Mutants of a nanobody designed against a RimI-like acetylase

The target is a ribosomal protein S18 acetylase RimI-like enzyme from Bacteroidota.

Target sequence: MNIRKATPDDIIPLSVLFDAYRVFYKKKSDPEAAQNFLKERITQNDSEILVCETAEGILVGFTQLYPLFSSRRMQKLWLLNDLFVDQEYRGQGLSIQLIDRAKQLVGDTNACGMYLETEKSNFIGNALYPRAGFTHNANSNFYEWNASNY

Starting nanobody, numbered sequentially along the chain: QVQLVESGGGLVQAGGSLRLSCAASGRTFRFAAMGWFRQAPGKEREFVAAILSRSGKTYYADSVKGRFTISRDNAKNTVYLQMNSLKPEDTAVYYCAAGFVSMYPSLESLYTYWGQGTQVTVSS

The predicted pose of the binder on its target:
């Protein structure tokens, strides 16, 4: 397995993997929209995408991080927004390897850390993230406002 | 660039057999899955069978289980569909497809490259 930054040459296979990720979470498959979304992220440089690549050149996992800032620390921060591994390749520690590579990105960018949010019902993720060194933040509330209700 | 070429279609009587082939060429050697879909006149294209590159695991539509067998020859970069006990309702254009993910092998939107199709006609 090779864990590396995505390049523009990855867009087609990555967009299919990203769409499969969305279908896994019960969204309608739309690989063209996935491709346009990812191309825009790369073109505008508003995310960092890390991929797992097999020796055969097949992309089997990815994580996408969005840049943020902590105003209180006056430092860069990363949101680990997406983490996914193809089910054929699960059970090999690839999620941990992707997270470890994302920790390297935090260091390389002099960021103060990274955080994520996940549903309480995500039992796999909620078991994974503590093993990967994340600490559960019980002292904060998460609030949403949805424009579609307005 | 990727090119998929189907062959082996034709006219056959009900109860007969055909073997379809799909040869992949170009820079195509790194697909996670290959499969077959079919489209009868006036109908939506439907899943028939798929094979995963790593595990060799196969998937079949319920309508073809036990009658059709998908296989792969890695040396020739070719996927086959052996169709036995053919029925008139198997009449369709059969398309080979290749995709970059192993998941949801029946979901046609996850297949990136498609062949031009080969006609299979089963007469009663």
């Amino acid at each position: 397995m090779n864990i590396r930054k995505a390049t523009p040459d990855d867009i087609i296979p990555l967009s299919v993997l990203f769409d499969a990720y969305r279908v896994f979470y019960k969204k309608k498959s739309d690989p063209e929209a996935a491709q346009n979304f990812l191309k825009e992220r790369i073109t505008q440089n508003d995310s960092e995408i890390l991929v797992c690549e097999t020796a055969e050149g097949i992309l089997v996992g990815f994580t996408q991080l969005y840049p943020l800032f902590s105003s209180r620390r006056m430092q860069k921060l990363w949101l680990l927004n997406d983490l996914f591994v193809d089910q054929e390749y699960r059970g090999q520690g690839l999620s941990i390897q992707l997270i470890d590579r994302a920790k390297q990105l935090v260091g390389d960018t002099n960021a103060c850390g990274m955080y994520l949010e996940t549903e309480k019902s995500n039992f796999i993720g909620n078991a994974l993230y503590p093993r990967a060194g994340f600490t559960h933040n019980a002292n904060s509330n998460f609030y949403e406002w949805n424009a579609s209700n307005y | 660039q990727v090119q998929l070429v189907e062959s082996g279609g034709g006219l056959v009587q009900a109860g007969g057999s055909l073997r379809l082939s799909c040869a992949a060429s170009g820079r195509t050697f790194r697909f996670a899955a290959m499969g077959w879909f079919r489209q009868a006149p006036g109908k939506e294209r439907e899943f028939v069978a798929a094979i995963l590159s790593r595990s060799g695991k196969t998937y079949y539509a319920d309508s073809v289980k036990g009658r059709f067998t998908i296989s792969r020859d890695n040396a020739k970069n070719t996927v086959y569909l052996q169709m036995n006990s053919l029925k008139p309702e198997d009449t369709a254009v059969y398309y080979c497809a290749a995709g970059f993910v192993s998941m949801y092998p029946s979901l046609e939107s996850l297949y990136t490259y498609w062949g031009q199709g080969t006609q299979v006609t089963v007469s009663s």

All structures and binding effects are computed rather than measured, and may be mistaken.

(1) What A32L/V101W does to predicted binding is weaken it greatly. In the parent, here the starting binder, Val101 of CDR3 lies against the target's helical residues Val16, Leu17 and Ala20, while Ala32 of CDR1 grazes target Ile58. The mutant has no reliable modelled pose. Tryptophan may be too large for the valine site, although Leu32 could also contribute.

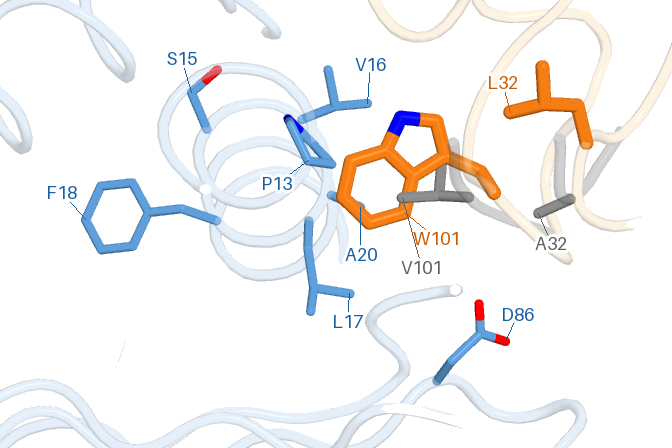
V101W/A32L laid onto the parent's pose near target Val16, Leu17 and Ala20, with old side chains gray, new ones orange and target residues blue. Only one of the repeated predictions is pictured each time, with dashes for its possible hydrogen bonds; the text follows the consensus of the predictions, so the two can differ.

(2) For predicted binding to the target, L110K is strongly detrimental. The binder's Leu110, in CDR3, rests on target Val16, Asp19 and Ala20, whereas with lysine no dependable pose emerges. The site probably needs a nonpolar side chain, and the nearby aspartate does not appear to compensate for placing a charge there.

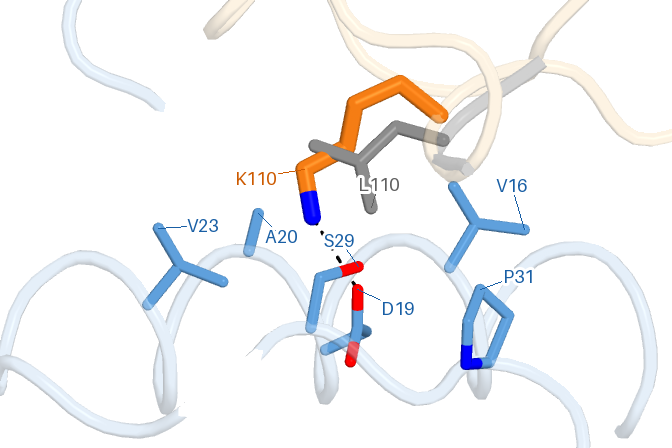
L110K beside target Val16, Asp19 and Ala20.

(3) L52F leaves the nanobody a stronger predicted binder, and this mutant becomes the parent. Both leucine and phenylalanine at this CDR2 position lie against target Glu88. Elsewhere, binder Val101 loses target Leu17 and binder Met103 loses target Asp86, so the contacts do not explain the gain.

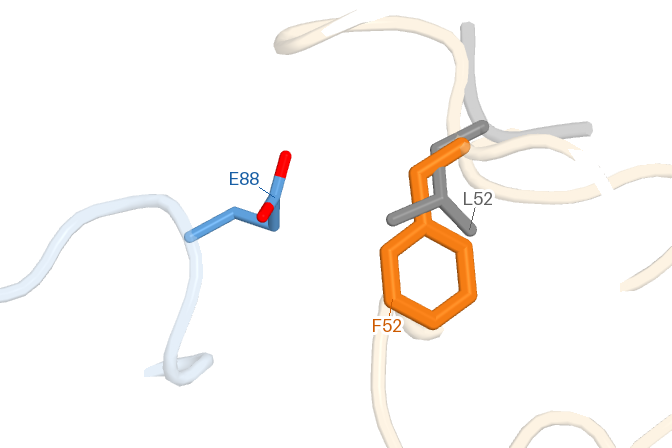
L52F beside target Glu88.

(4) Once R54G/Y104F is adopted, the binder is predicted to hold the target more tightly, and both changes are carried forward. In CDR2, Gly54 gives up most of the arginine's contact with target Tyr89. In CDR3, Tyr104 touches target Val23 and hydrogen-bonds to the backbone of Phe24, whereas Phe104 packs against both residues. Binder Val101 regains target Leu17, and binder Met103 adds target Phe24 and Asp86. Removing the hydroxyl may let the ring settle on this nonpolar patch, but neither change is tested alone.

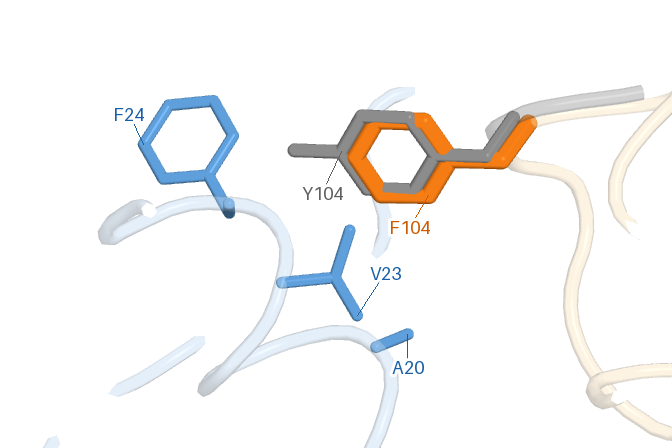
Y104F beside target Ala20, Val23 and Phe24.

(5) Prediction places V101I/S109R far below the parent. At binder position 101, isoleucine keeps target Val16 and Leu17 but trades Ala20 for Phe84, and the adjacent Met103 loses target Phe24 and Phe84. In CDR3, Ser109 hydrogen-bonds to target Ser29 and touches Pro31, whereas arginine only skims target Asp19, Val23 and Ser29. Either crowding at 101 or the lost hydrogen bond could be responsible.

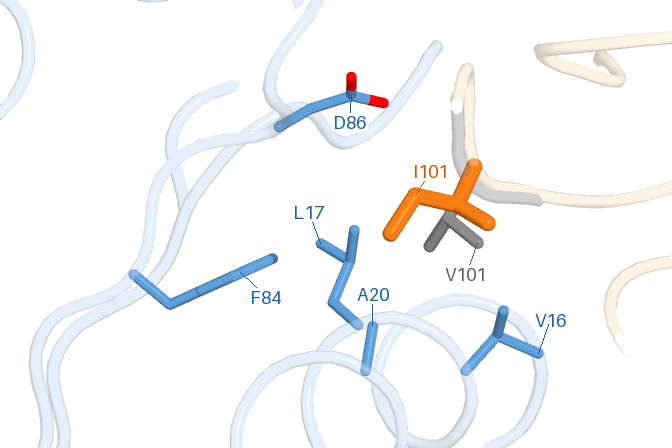
V101I among target Val16, Leu17, Ala20 and Phe84.

(6) The G54Y/L110Y mutant loses much of its predicted affinity. Unlike glycine, binder Tyr54 packs against target Tyr89 and hydrogen-bonds to Gln92. Binder Tyr110 keeps the leucine's partners and adds hydrogen bonds to target Asp19 and Ala20. However, binder Val101 loses target Leu17 and Ala20, and binder Met103 loses target Phe24. The new bonds may come at the expense of CDR3's nonpolar fit.

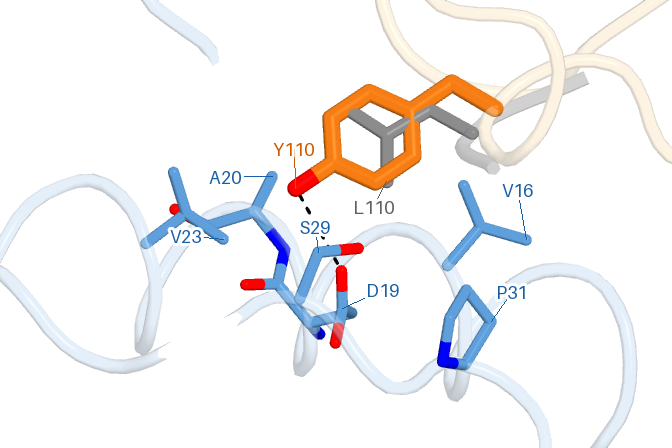
L110Y beside target Val16, Asp19 and Ala20.

(7) What F29S/F52L does to predicted binding is strengthen it, making this mutant the parent. Binder position 52 returns to leucine and still touches target Glu88. In CDR1, Phe29 has no consistent target contact, and serine only brushes target Glu56 and Ile58. The neighbouring Arg30, however, leaves those two residues to form a salt bridge with target Asp10 and a hydrogen bond to the Asp9 backbone, despite approaching the positively charged target Arg4. Since leucine alone ranks below phenylalanine in mutant 3, a CDR1 rearrangement is the likelier explanation, though F29S is not isolated.

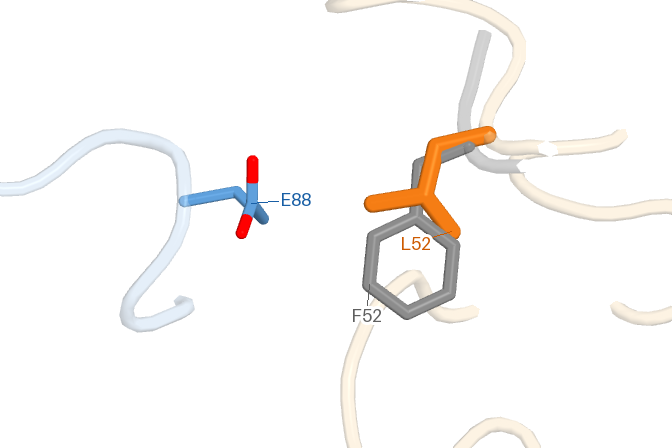
F52L beside target Glu88.

(8) For predicted binding, S29G/F104L is highly detrimental. The parent's Phe104 covers target Ala20, Val23 and Phe24, but leucine reaches only Val23. Binder Gly29 has no persistent target contact, and the adjacent Arg30 loses its bonds to target Asp9 and Asp10. Both losses plausibly matter, and a new hydrogen bond from binder Tyr59 to target Glu88 does not offset them.

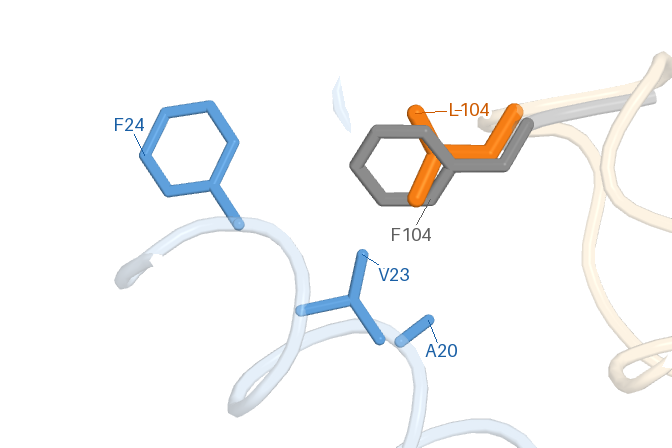
F104L beside target Ala20, Val23 and Phe24.

(9) F104V/L110W leaves the nanobody a much weaker predicted binder. Valine at binder position 104 holds none of the phenylalanine's contacts. Binder Trp110 keeps the leucine's partners, extends to target Val23 and hydrogen-bonds to Asp19. As in mutant 6, binder Val101 loses target Ala20 and binder Met103 loses target Phe24. A large ring at 110 may displace its neighbours, but the shortened side chain at 104 could equally explain the result.

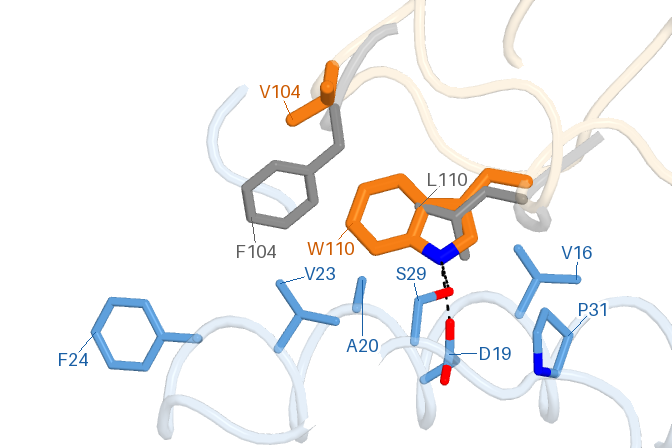
L110W/F104V beside target Val16, Asp19, Ala20, Val23 and Phe24.

(10) With V101M adopted, the binder is expected to hold the target far more loosely. The fit of binder Val101 against target Val16, Leu17 and Ala20 gives way to a complex that cannot be modelled with confidence. Methionine is also nonpolar, so this single change points to size or shape as the constraint, consistent with the tryptophan and isoleucine mutants.

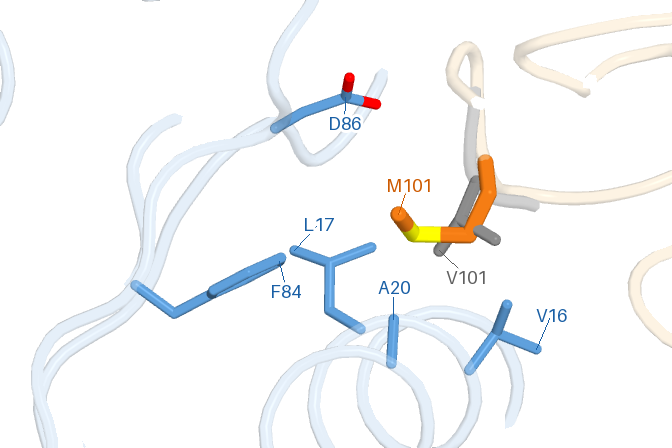
V101M among target Val16, Leu17 and Ala20.

(11) Prediction places F100L about level with the parent, which is retained. In CDR3, Phe100 covers target Ile12, Pro13 and Val16, and leucine keeps the first two. The salt bridge from binder Lys57 to target Glu88 disappears, while binder Ser29 gains a hydrogen bond to the backbone of target Glu56. An aromatic ring appears dispensable at position 100.

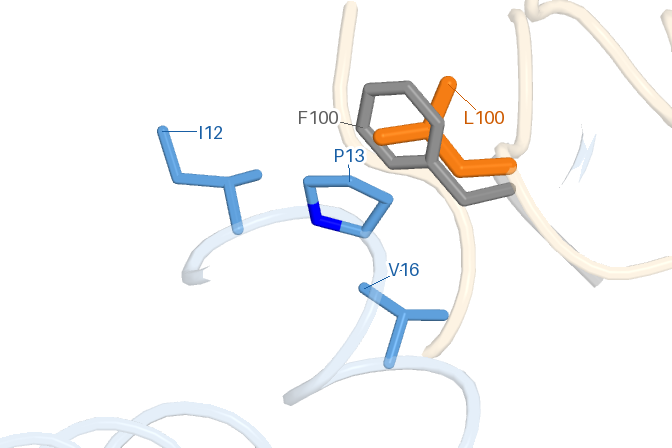
F100L beside target Ile12, Pro13 and Val16.

(12) The Y59N/S102R mutant suffers a large loss of predicted affinity. In CDR3, Ser102 makes a backbone hydrogen bond to target Asp86 and touches Glu88. Arginine gives up that bond for a salt bridge with target Glu88 and contact with Tyr89. In CDR2, Asn59 drops the tyrosine's marginal contact with target Glu88, and Leu52 also loses that residue. The long arginine may disturb the fit against this target loop, although its effect is not separated from that of Y59N.

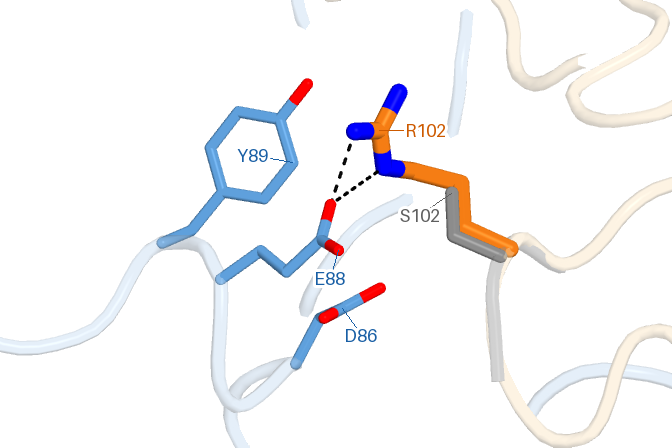
S102R beside target Asp86, Glu88 and Tyr89.

(13) What S53A/L107I does to predicted binding is weaken it. Serine and alanine at CDR2 position 53 both make only faint contact with target Ile58. In CDR3, Leu107 packs against target Val23, whereas isoleucine merely grazes target Val23 and Ser29. Branching closer to the backbone may shorten the side chain's reach, though S53A may share the cost.

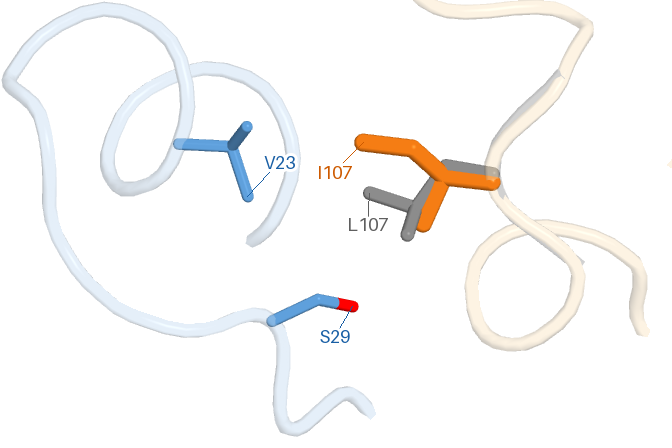
L107I beside target Val23 and Ser29.

(14) For predicted binding, F31K/L110K is severely detrimental. The parent's Phe31, in CDR1, has little contact with target Ile58, while its Leu110 covers target Val16, Asp19 and Ala20. No trustworthy pose is obtained for the mutant. L110K alone has the same effect in mutant 2, so little can be inferred about Lys31.

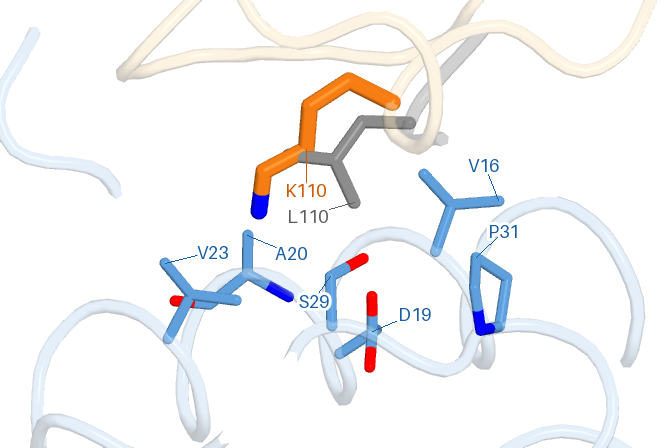
L110K laid onto the parent's pose near target Val16, Asp19 and Ala20.

(15) F31Y/S102T leaves the nanobody a far weaker predicted binder. Binder Tyr31 skims target Ile58 as phenylalanine does. Binder Thr102 keeps the serine's contacts with target Asp86 and Glu88 and adds another hydrogen bond to Asp86. Binder Arg30 loses its bond to the target Asp9 backbone, but these small differences do not account for so large a drop.

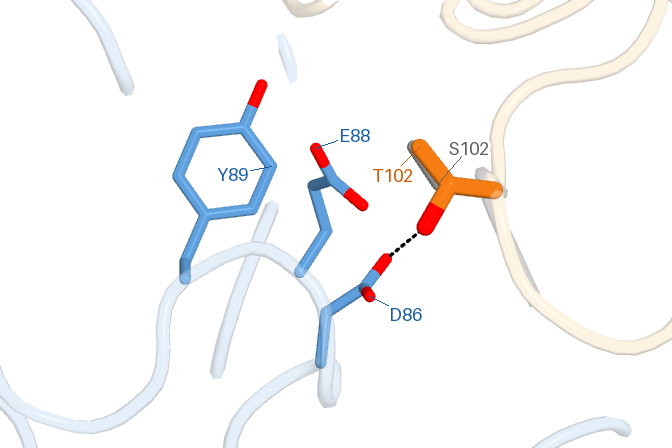
S102T beside target Asp86 and Glu88.

(16) With S55R/M103S in place, the binder is predicted to bind about as before, and the parent is kept. In CDR2, Arg55 loses the serine's slight contact with target Glu88. In CDR3, Met103 packs against target Phe24, Phe84, Asp86 and Gln87, whereas serine hydrogen-bonds to target Asp86 and the Gln87 backbone. Polar bonds to this loop may substitute for the lost packing.

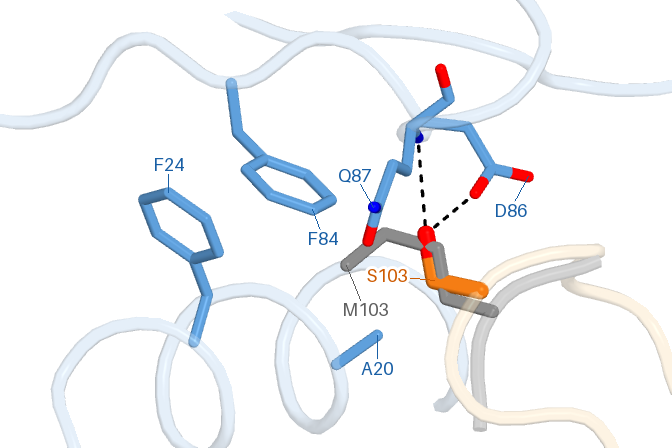
M103S near target Phe24, Phe84, Asp86 and Gln87.

(17) Prediction places F31M/F104D far below the parent. Binder Met31 remains as peripheral to target Ile58 as phenylalanine. Binder Asp104 abandons target Ala20, Val23 and Phe24 and only brushes Gln87, while binder Val101, Met103 and Leu107 each lose a contact with that patch. A short, charged side chain probably suits this nonpolar surface poorly, although F31M may contribute.

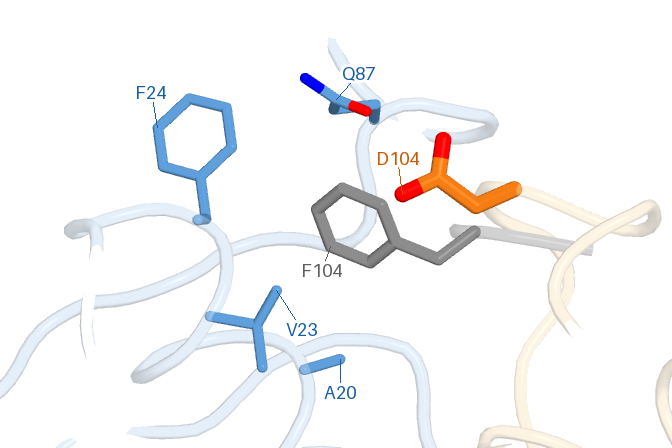
F104D near target Ala20, Val23, Phe24 and Gln87.

(18) The F100M mutant loses predicted affinity. Of the phenylalanine's three target partners, Ile12, Pro13 and Val16, methionine keeps only Pro13. Binder Val101 also loses target Ala20. Because leucine retains Ile12 and is tolerated, the flexible, unbranched methionine may simply cover too little of this helical surface.

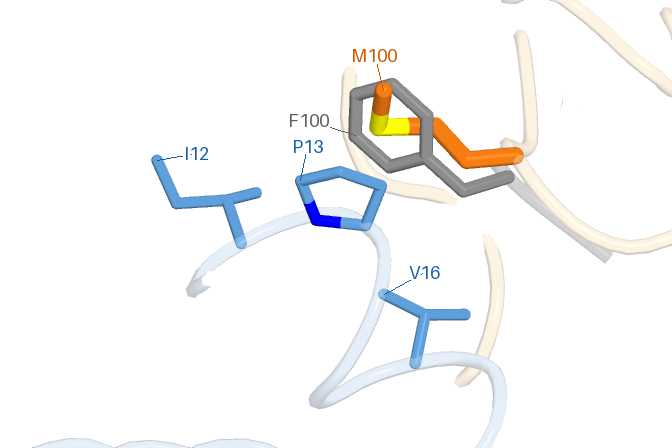
F100M beside target Ile12, Pro13 and Val16.

The best design is mutant 7, which differs from the starting nanobody by F29S/R54G/Y104F. Its interface is modelled with confidence, and its predicted binding is far better than at the start.

Final sequence: QVQLVESGGGLVQAGGSLRLSCAASGRTSRFAAMGWFRQAPGKEREFVAAILSGSGKTYYADSVKGRFTISRDNAKNTVYLQMNSLKPEDTAVYYCAAGFVSMFPSLESLYTYWGQGTQVTVSS

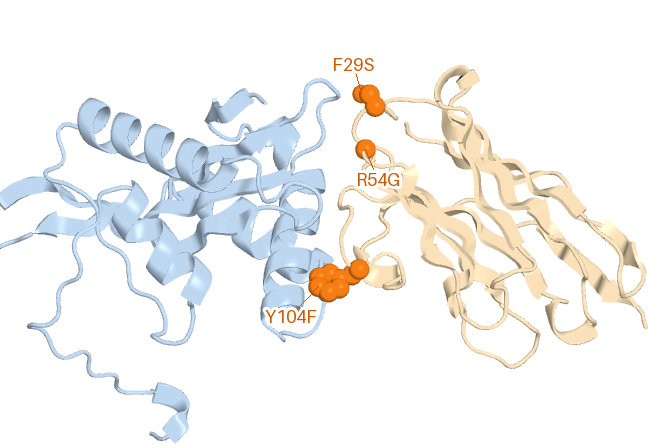
The final complex, with the target pale blue, the binder pale orange and side chains that differ from the start shown as orange spheres.

The predictions favor a binder whose CDR3 fits closely against the target's nonpolar helical face from Ile12 to Phe24. Single changes support a compact valine at binder position 101, an uncharged residue such as leucine at 110, and phenylalanine or leucine at 100. Paired changes suggest phenylalanine at 104 for target Ala20, Val23 and Phe24, and leucine at 107 for target Val23.

Around this core, the predictions favor serine at binder positions 102 and 109, hydrogen-bonded to target Asp86 and Ser29 respectively. The best design also pairs binder Arg30 with target Asp10 and binder Lys57 with target Glu88. Binder position 103 appears able to use either nonpolar packing or hydrogen bonds.

The changes to avoid, on these predictions, are larger residues at binder position 101, lysine at 110 and methionine at 100. Smaller or charged residues at 104 and large rings at 110 are also suspect, though tested only in pairs. An added hydrogen bond or salt bridge is no assurance of a predicted gain, particularly when nonpolar packing on the helical face is lost.